# Reshaping a nanobody against a cyanobacterial response regulator

The target, a response regulator from Cyanophyceae, or possibly one domain of it: MITVLVIEDNLDFQKVLVTWLYLENFFVLTAENGAVGLQMIRTEQPDMVLCDLHMPILNGMSLLKLIRQEPKIASTFFFIMTAGCEDAAYQEAQRYRVDGWIDKSRIWERIPEIIAGRFR

The starting nanobody, numbered sequentially along its chain: EVQLVESGGGVVQPGGSLRLSCAASGSISSDNVMAWYRQAPGKQRELVALITVTGTSYSADSVKGRFTISRVNAKDTVYLQMNSLRPEDTALYYCYMLEFEGGRLRDYWGQGTLVTVSS

Computed backbone of the complex, before any changes:
């Protein structure tokens, strides 16, 4: 059973995404910000992380950088979700080996593609 | 405990419209998502649309622009307005609720209402 951690500060969008994932038979964990998300990555070691780029307290880019520096969780399968075009942030995320960059408007088609490519 | 009862299914010609209703009863959490799922014969069950208590919604690409989900929180009822129906929309349509209560997720399924689109 695949465990997905959703890190999203917009709780309505979070619930939409959680509901969709739950219906697709994933175990779903949630965090409202990157600091809570980091603790959960350390303790739960989820199979996949979907993390919003812009969040208070600890944003998605900062979380990615922290994860990649911590050996035990450095290989975490980590995706950034964004609402818009952010070329500079995209280039920086690539430098920190982000596993993918997802437009929120296309998330429903992108997640099944990712799962099929990695988890069959 | 929550019970979901669907209604509004039936037989309709291509291009027609139907409106599905699902009434929830029992001890319903104020923090939930309601949804419609469908399953055509021989196919896997697929999400059609979902809606939060605040009105944030999602619809599958296959029905976007044709189906509209809505809810009336005072009645604990979710609706699916289905327009421009096609034969491929023929399926058993299930009401679904996911509750977010005390850090736990609990789900509930209705028994389904049949929609048949045929000439």
């Amino acid at each position: 059973m695949i465990t997905v951690l959703v890190i999203e500060d917009n709780l309505d969008f979070q619930k939409v995404l959680v509901t969709w994932l739950y219906l697709e038979n994933f175990f779903v964990l949630t965090a409202e910000n990157g600091a809570v998300g980091l603790q959960m990555i350390r303790t739960e070691q989820p199979d996949m992380v979907l993390c919003d780029l812009h969040m208070p307290i600890l944003n998605g880019m900062s979380l990615l950088k922290l994860i990649r520096q911590e050996p035990k969780i450095a290989s975490t399968f980590f995706f950034i979700m964004t609402a818009g075009c952010e070329d500079a942030a995209y280039q920086e995320a690539q430098r920190y080996r982000v596993d993918g960059w997802i437009d929120k408007s296309r998330i429903w088609e992108r997640i099944p593609e990712i799962i099929a490519g990695r988890f069959r | 405990e929550v019970q979901l009862v669907e209604s509004g299914g039936g037989v309709v010609q291509p291009g027609g419209s139907l409106r599905l209703s699902c009434a929830a009863s029992g001890s319903i959490s104020s923090d939930n998502v309601m949804a419609w799922y469908r399953q055509a014969p021989g196919k896997q069950r697929e999400l059609v649309a979902l809606i939060t208590v605040t009105g944030t919604s999602y619809s599958a690409d296959s029905v976007k622009g044709r189906f509209t989900i809505s809810r009336v929180n005072a009645k604990d009822t979710v609706y699916l307005q289905m327009n421009s129906l096609r034969p491929e929309d023929t399926a058993l349509y299930y009401c679904y609720m996911l509750e977010f209560e005390g850090g736990r997720l609990r789900d509930y399924w209705g028994q389904g209402t049949l929609v048949t689109v045929s000439s």

Nothing here is measured: every structure and every effect on binding is a computational prediction.

## Trial 1: T52L and V53T

We begin in the binder's CDR2 with T52L and V53T, and the model says they weaken the interface. In the parent, our best design so far, T52 hydrogen-bonds to the target's D12. Leucine rests against D12 and V16 but has no hydroxyl to offer. Position 53 makes no lasting contact either way. The lost bond or the added bulk may be the cost, though V53T could matter indirectly. We keep the parent.

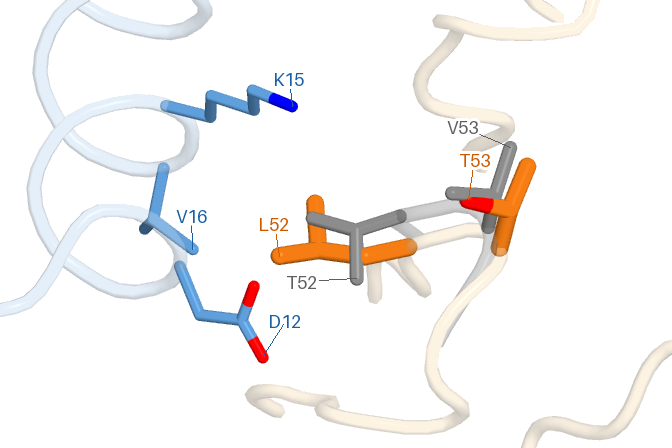
T52L and V53T near target D12, K15 and V16, with old side chains in gray, new ones in orange and target residues in blue. Each close-up shows one of several predicted models, with close polar atoms joined by dashes; the text goes by what most predictions agree on, which may be fewer bonds.

## Trial 2: V33I and L105I

For the variant with V33I in CDR1 and L105I in CDR3, predicted affinity is far lower than the parent's. V33 normally sits against the target's K15 and T19, and L105 against its V18 and Y22. These look like gentle swaps, but one adds a carbon and the other moves a branch toward the backbone. The model finds no convincing placement for the binder, so we can't say which does the damage. Neither is kept.

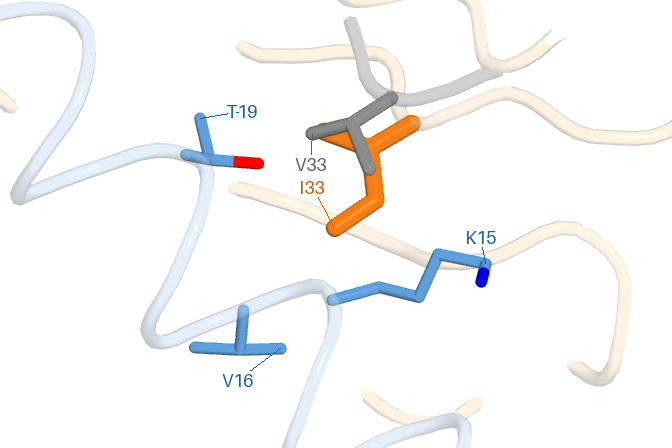
V33I beside target K15, V16 and T19.

## Trial 3: L50I and Y96D

Swap in L50I and Y96D, and we get a weaker binder in the prediction. In CDR2, isoleucine keeps the leucine's contacts with target V16 and T19 and adds W20. In CDR3, the ring of Y96 lies against target L23, which aspartate hardly reaches. A short, charged side chain is a poor partner for leucine, so Y96D is the likelier culprit. The parent stays.

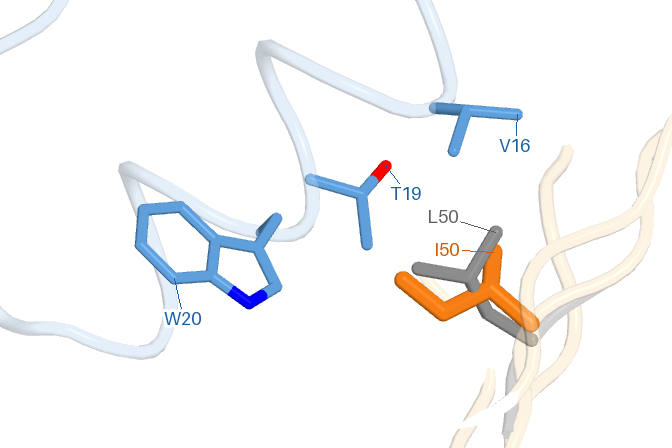
L50I with target V16, T19 and W20.

## Trial 4: D31T and L98V

Next come D31T in CDR1 and L98V in CDR3, which the model says greatly weaken the interface. The parent's D31 forms a salt bridge with target K15, and its L98 nestles against target T19 and Y22. Threonine removes the charge and valine shortens the reach. Either could matter, but no reliable pose emerges to show us. We drop both.

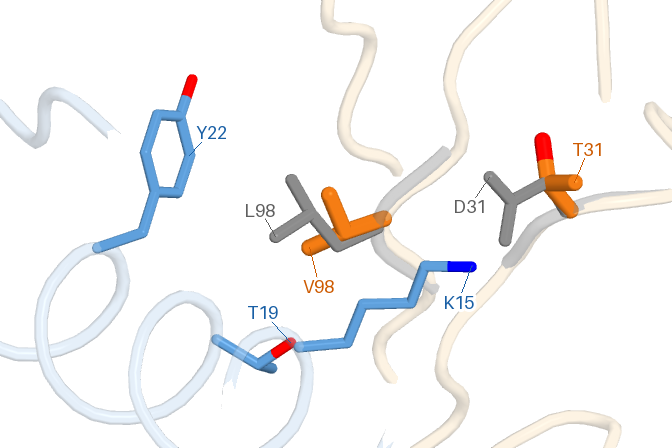
L98V and D31T laid onto the parent's pose, with target K15, T19 and Y22.

## Trial 5: T54N and F100L

With T54N and F100L, computed affinity falls far below the parent's. T54, in CDR2, touches the target's D12 and hydrogen-bonds to it. F100, in CDR3, lies against the target's K15 and V18. Asparagine can still donate a hydrogen bond and leucine is still hydrophobic, so perhaps shape matters here. Without a trustworthy pose that remains a guess, and we stay with the parent.

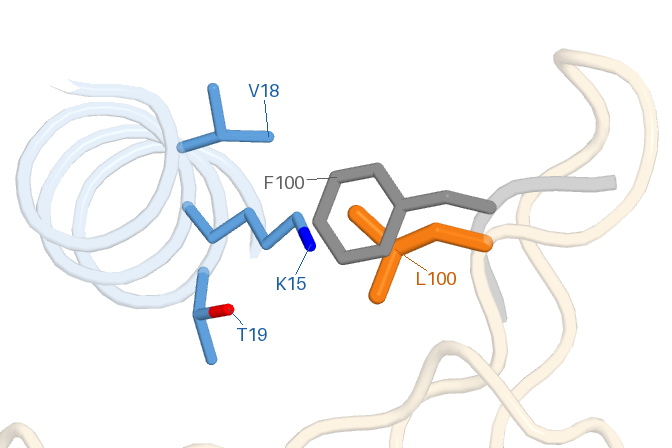
F100L near target K15, V18 and T19.

## Trial 6: V33T and L50I

Bring in V33T together with L50I, and the binder is predicted to be stronger. Threonine is about the size of valine, so it keeps the contacts with target K15 and T19, while its hydroxyl adds a hydrogen bond to T19. I50 again reaches target W20 as well as V16 and T19. Both look useful, though we can't divide the credit. This becomes the parent.

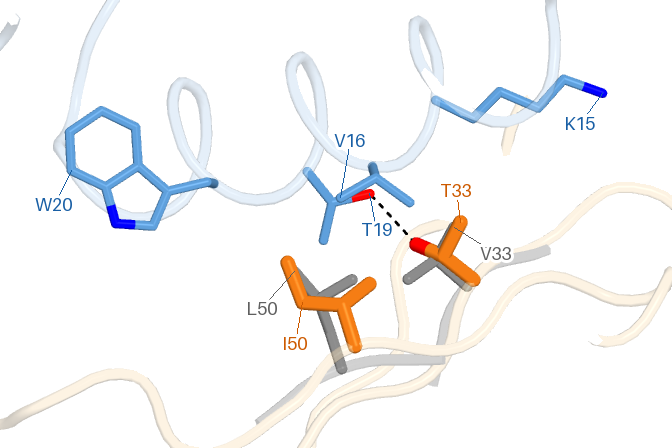
L50I and V33T with target K15, V16, T19 and W20.

## Trial 7: L105Y and D107Y

Now two tyrosines in CDR3, L105Y and D107Y: the model says the interface becomes much weaker. Yet position 105 still meets target V18 and Y22, and position 107 still meets Y22. Two large rings may crowd that patch, but the contacts themselves don't explain the drop. We keep neither.

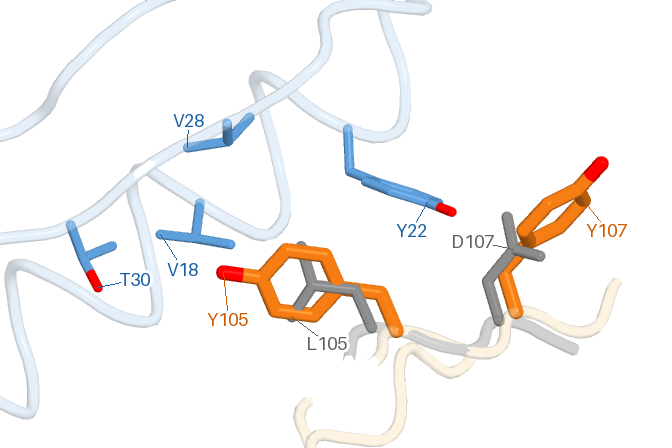
L105Y and D107Y around target V18, Y22, V28 and T30.

## Trial 8: T56I and L98V

The variant carrying T56I and L98V has lower predicted affinity than the parent. In CDR2, isoleucine still touches target D12 but gives up the threonine's hydrogen bond. In CDR3, valine only grazes target T19 and Y22, where leucine sits snugly. Both losses plausibly contribute, and the parent stands.

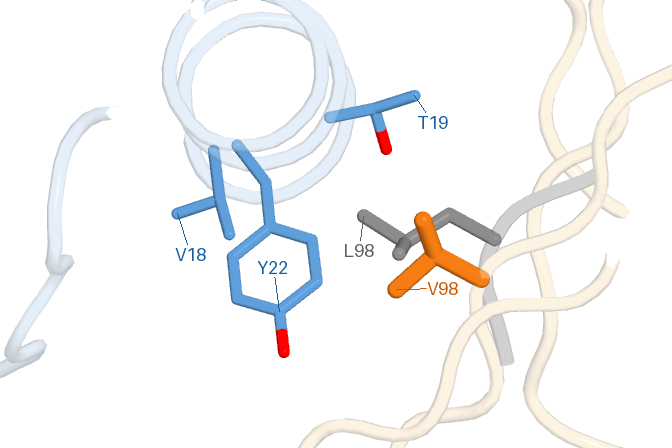
L98V facing target V18, T19 and Y22.

## Trial 9: T52V and D107L

Swap in T52V and D107L, and the modelled binder comes out stronger. Valine gives up the hydrogen bond to target D12 but fits against D12, K15 and V16. So that bond is dispensable here, and leucine's trouble in the first trial may have been its size. At 107, leucine replaces a charge beside target Y22 and extends to L23, a sensible match for two largely nonpolar side chains.

Elsewhere on the binder, framework Y37 gains a hydrogen bond to target E24, while L105 leaves target V18 and W109 leaves target L23. We carry both swaps forward.

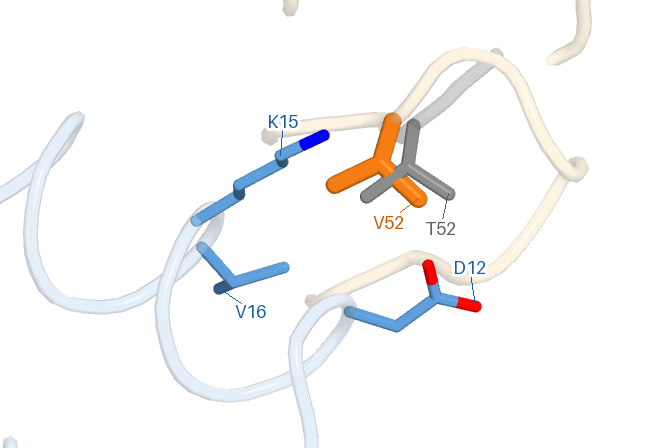
T52V against target D12, K15 and V16.

## Trial 10: D31S and L105F

According to the model, D31S with L105F weakens the interface severely. The binder lands in a different pose. The salt bridge from D31 to target K15 is gone, and serine merely brushes target L23 and E24. Position 105 moves from target Y22 to E24, P112 and I115. The salt bridge may help fix the binder's orientation, though the new ring could also drive the move. We hold on to the parent.

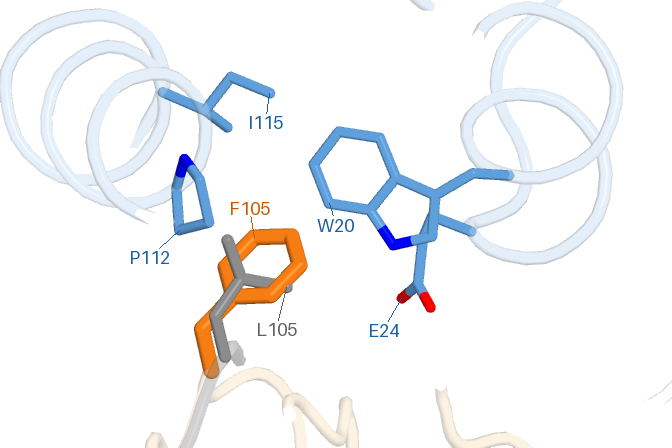
L105F with the old binder laid onto the new pose, near target W20, E24, P112 and I115.

## Trial 11: L98Y and L105M

For L98Y plus L105M, expected affinity is far lower than the parent's. Y98 still contacts target T19 and Y22, and M105 still contacts Y22. But look at the neighbors: the binder's T33 loses its hydrogen bond to T19, and both T33 and F100 come away from target K15. Perhaps the larger ring at 98 pushes the surfaces apart. Both swaps are set aside.

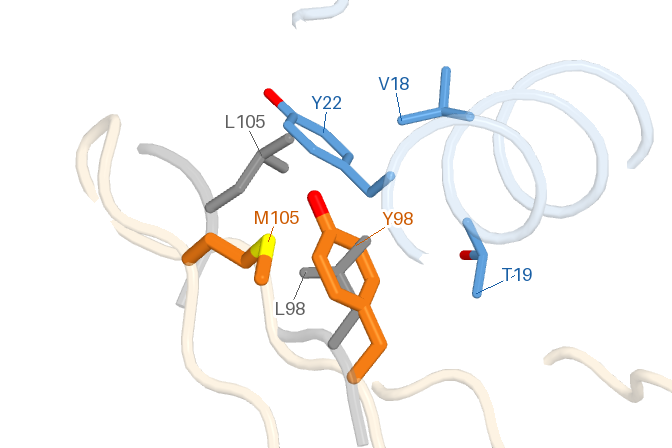
L98Y and L105M with target V18, T19 and Y22.

## Trial 12: E101L and L105F

Put E101L and L105F into CDR3, and the prediction is a stronger binder. Where L105 touches only target Y22, phenylalanine spreads across V18, Y22 and V28, a patch well suited to a nonpolar ring. The binder's V52 does lose touch with target V16. Position 101 has no stable contact before or after, so any effect there is probably indirect. Since L105F is accommodated here, D31S looks the likelier cause of the altered pose in trial 10. This is our new parent.

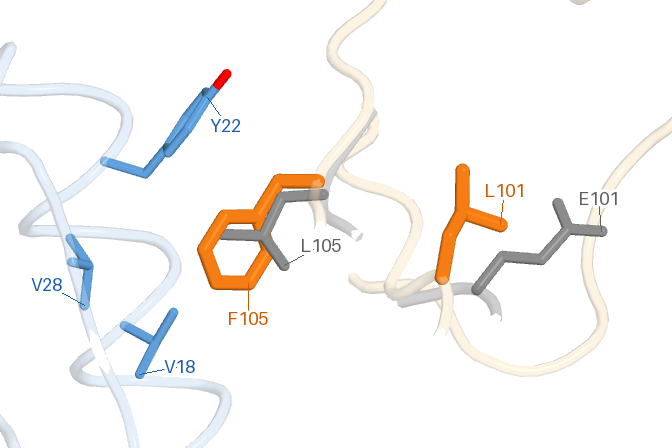
L105F and E101L, shown with target V18, Y22 and V28.

## Trial 13: Y58H and L98F

We try Y58H and L98F, and the model says they weaken the interface. Locally, both look attractive. In CDR2, histidine stays against target W108 and adds a hydrogen bond to it. F98 adds target V18 to T19 and Y22, and the binder's V52 regains target V16.

However, the binder's T33 loses its contact with K15 and its bond to T19, and F105 loses target V28. T33 suffers the same way in the L98Y variant, which suggests that a ring at 98 disturbs its neighbors. The parent remains.

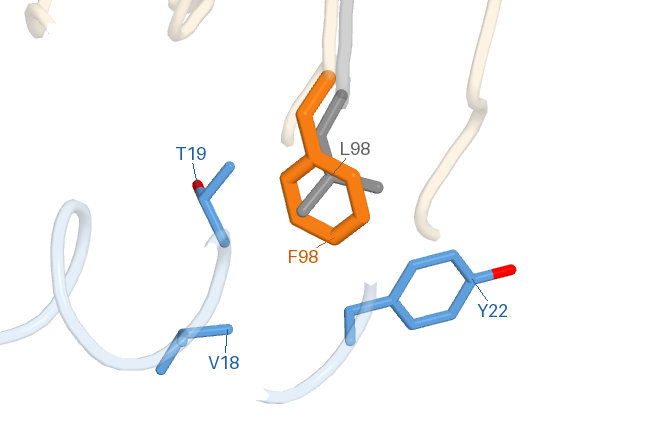
L98F beside target V18, T19 and Y22.

## Trial 14: D31L and F100I

The D31L and F100I variant has a computed affinity far below the parent's. Leucine cannot form the salt bridge to target K15, and isoleucine lacks the broad face that F100 lays on target K15 and V18. Disturbing both of these partners of K15 may be too much, but the model settles on no dependable pose. Neither swap goes forward.

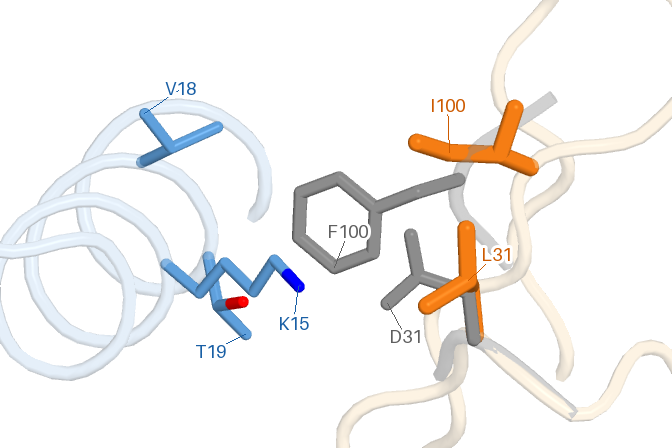
F100I and D31L laid onto the parent's pose, with target K15, V18 and T19.

## Trial 15: Y58F and Y96N

Swap in Y58F and Y96N, and the binder is expected to be weaker. F58 keeps target W108 and adds V16, while N96 still touches target L23. The binder's W109 returns to L23, and its V52 loses target K15. These contacts give no clear explanation, although a small polar residue at 96 probably covers L23 less well than tyrosine. We keep the parent.

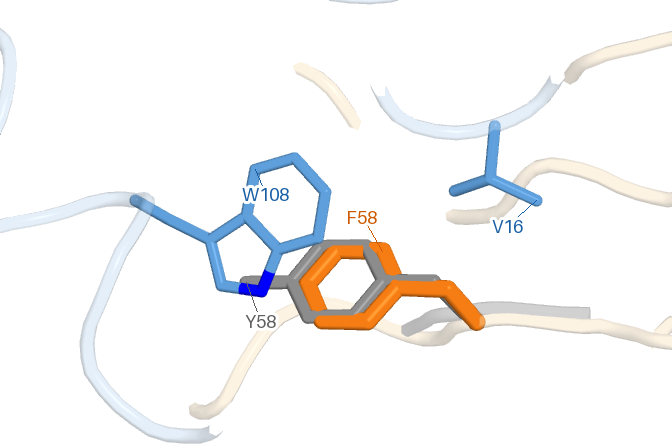
Y58F between target V16 and W108.

## Trial 16: F100D and L107I

With F100D and L107I, the model says the interface weakens sharply. Aspartate makes a salt bridge to target K15, but the ring's packing against K15 and V18 disappears. Isoleucine at 107 holds target Y22 and lets go of L23. The binder's T33 also loses K15 and its bond to T19, and its Y37 loses the bond to target E24. The new charge pair apparently can't make up for all this, so the parent is unchanged.

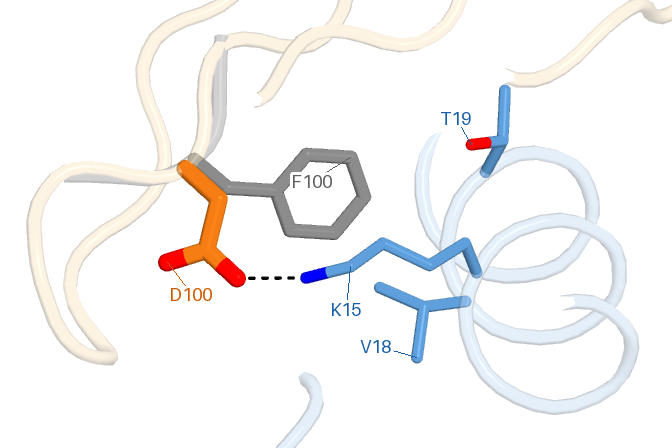
F100D with target K15, V18 and T19.

## The resulting design

The best design overall comes from trial 12 and carries V33T, L50I, T52V, E101L, L105F and D107L. It is predicted to bind far better than the start, and the model is confident in its interface.

Its sequence: EVQLVESGGGVVQPGGSLRLSCAASGSISSDNTMAWYRQAPGKQRELVAIIVVTGTSYSADSVKGRFTISRVNAKDTVYLQMNSLRPEDTALYYCYMLEFLGGRFRLYWGQGTLVTVSS

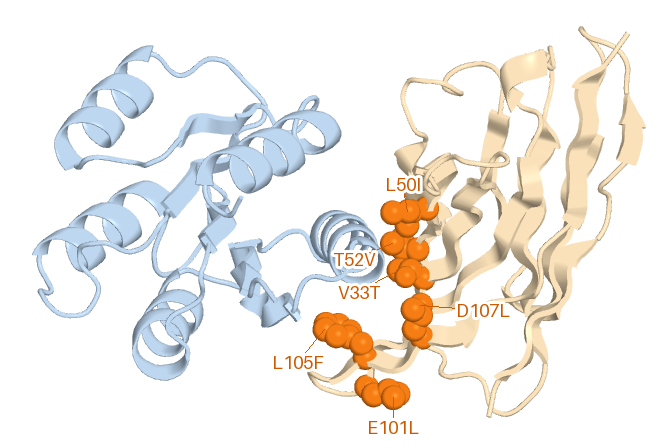
The final complex, with the target in pale blue, the binder in pale orange and side chains that differ from the start as orange spheres.

## What this target wants

The binder mainly grips the target's helical surface from D12 to E24. Because the swaps come in pairs, take the preferences at single positions as inferences.

On the polar side, the predictions favor aspartate at binder position 31 for target K15, threonines at 54 and 56 for target D12, and threonine at 33 for target T19. The binder's framework helps too, with Y37 hydrogen-bonding to target E24 and R45 to the backbone of L23.

For packing, they favor nonpolar side chains of the proper size. Compact V52 meets target D12 and K15, I50 covers V16, T19 and W20, and framework L47 also rests on W20. Leucine at 98 fits against target T19 and Y22, and leucine at 107 against Y22 and L23. Rings suit the remaining positions: Y58 on target W108, Y96 on L23, F100 on K15 and V18, and F105 across V18, Y22 and V28.

What should we avoid? The predictions disfavor variants that remove the charge at 31, take the ring from 96 or 100, shrink or enlarge 98, or put tyrosines at both 105 and 107. Above all, they favor new contacts that leave the hold on target K15 and T19 in place.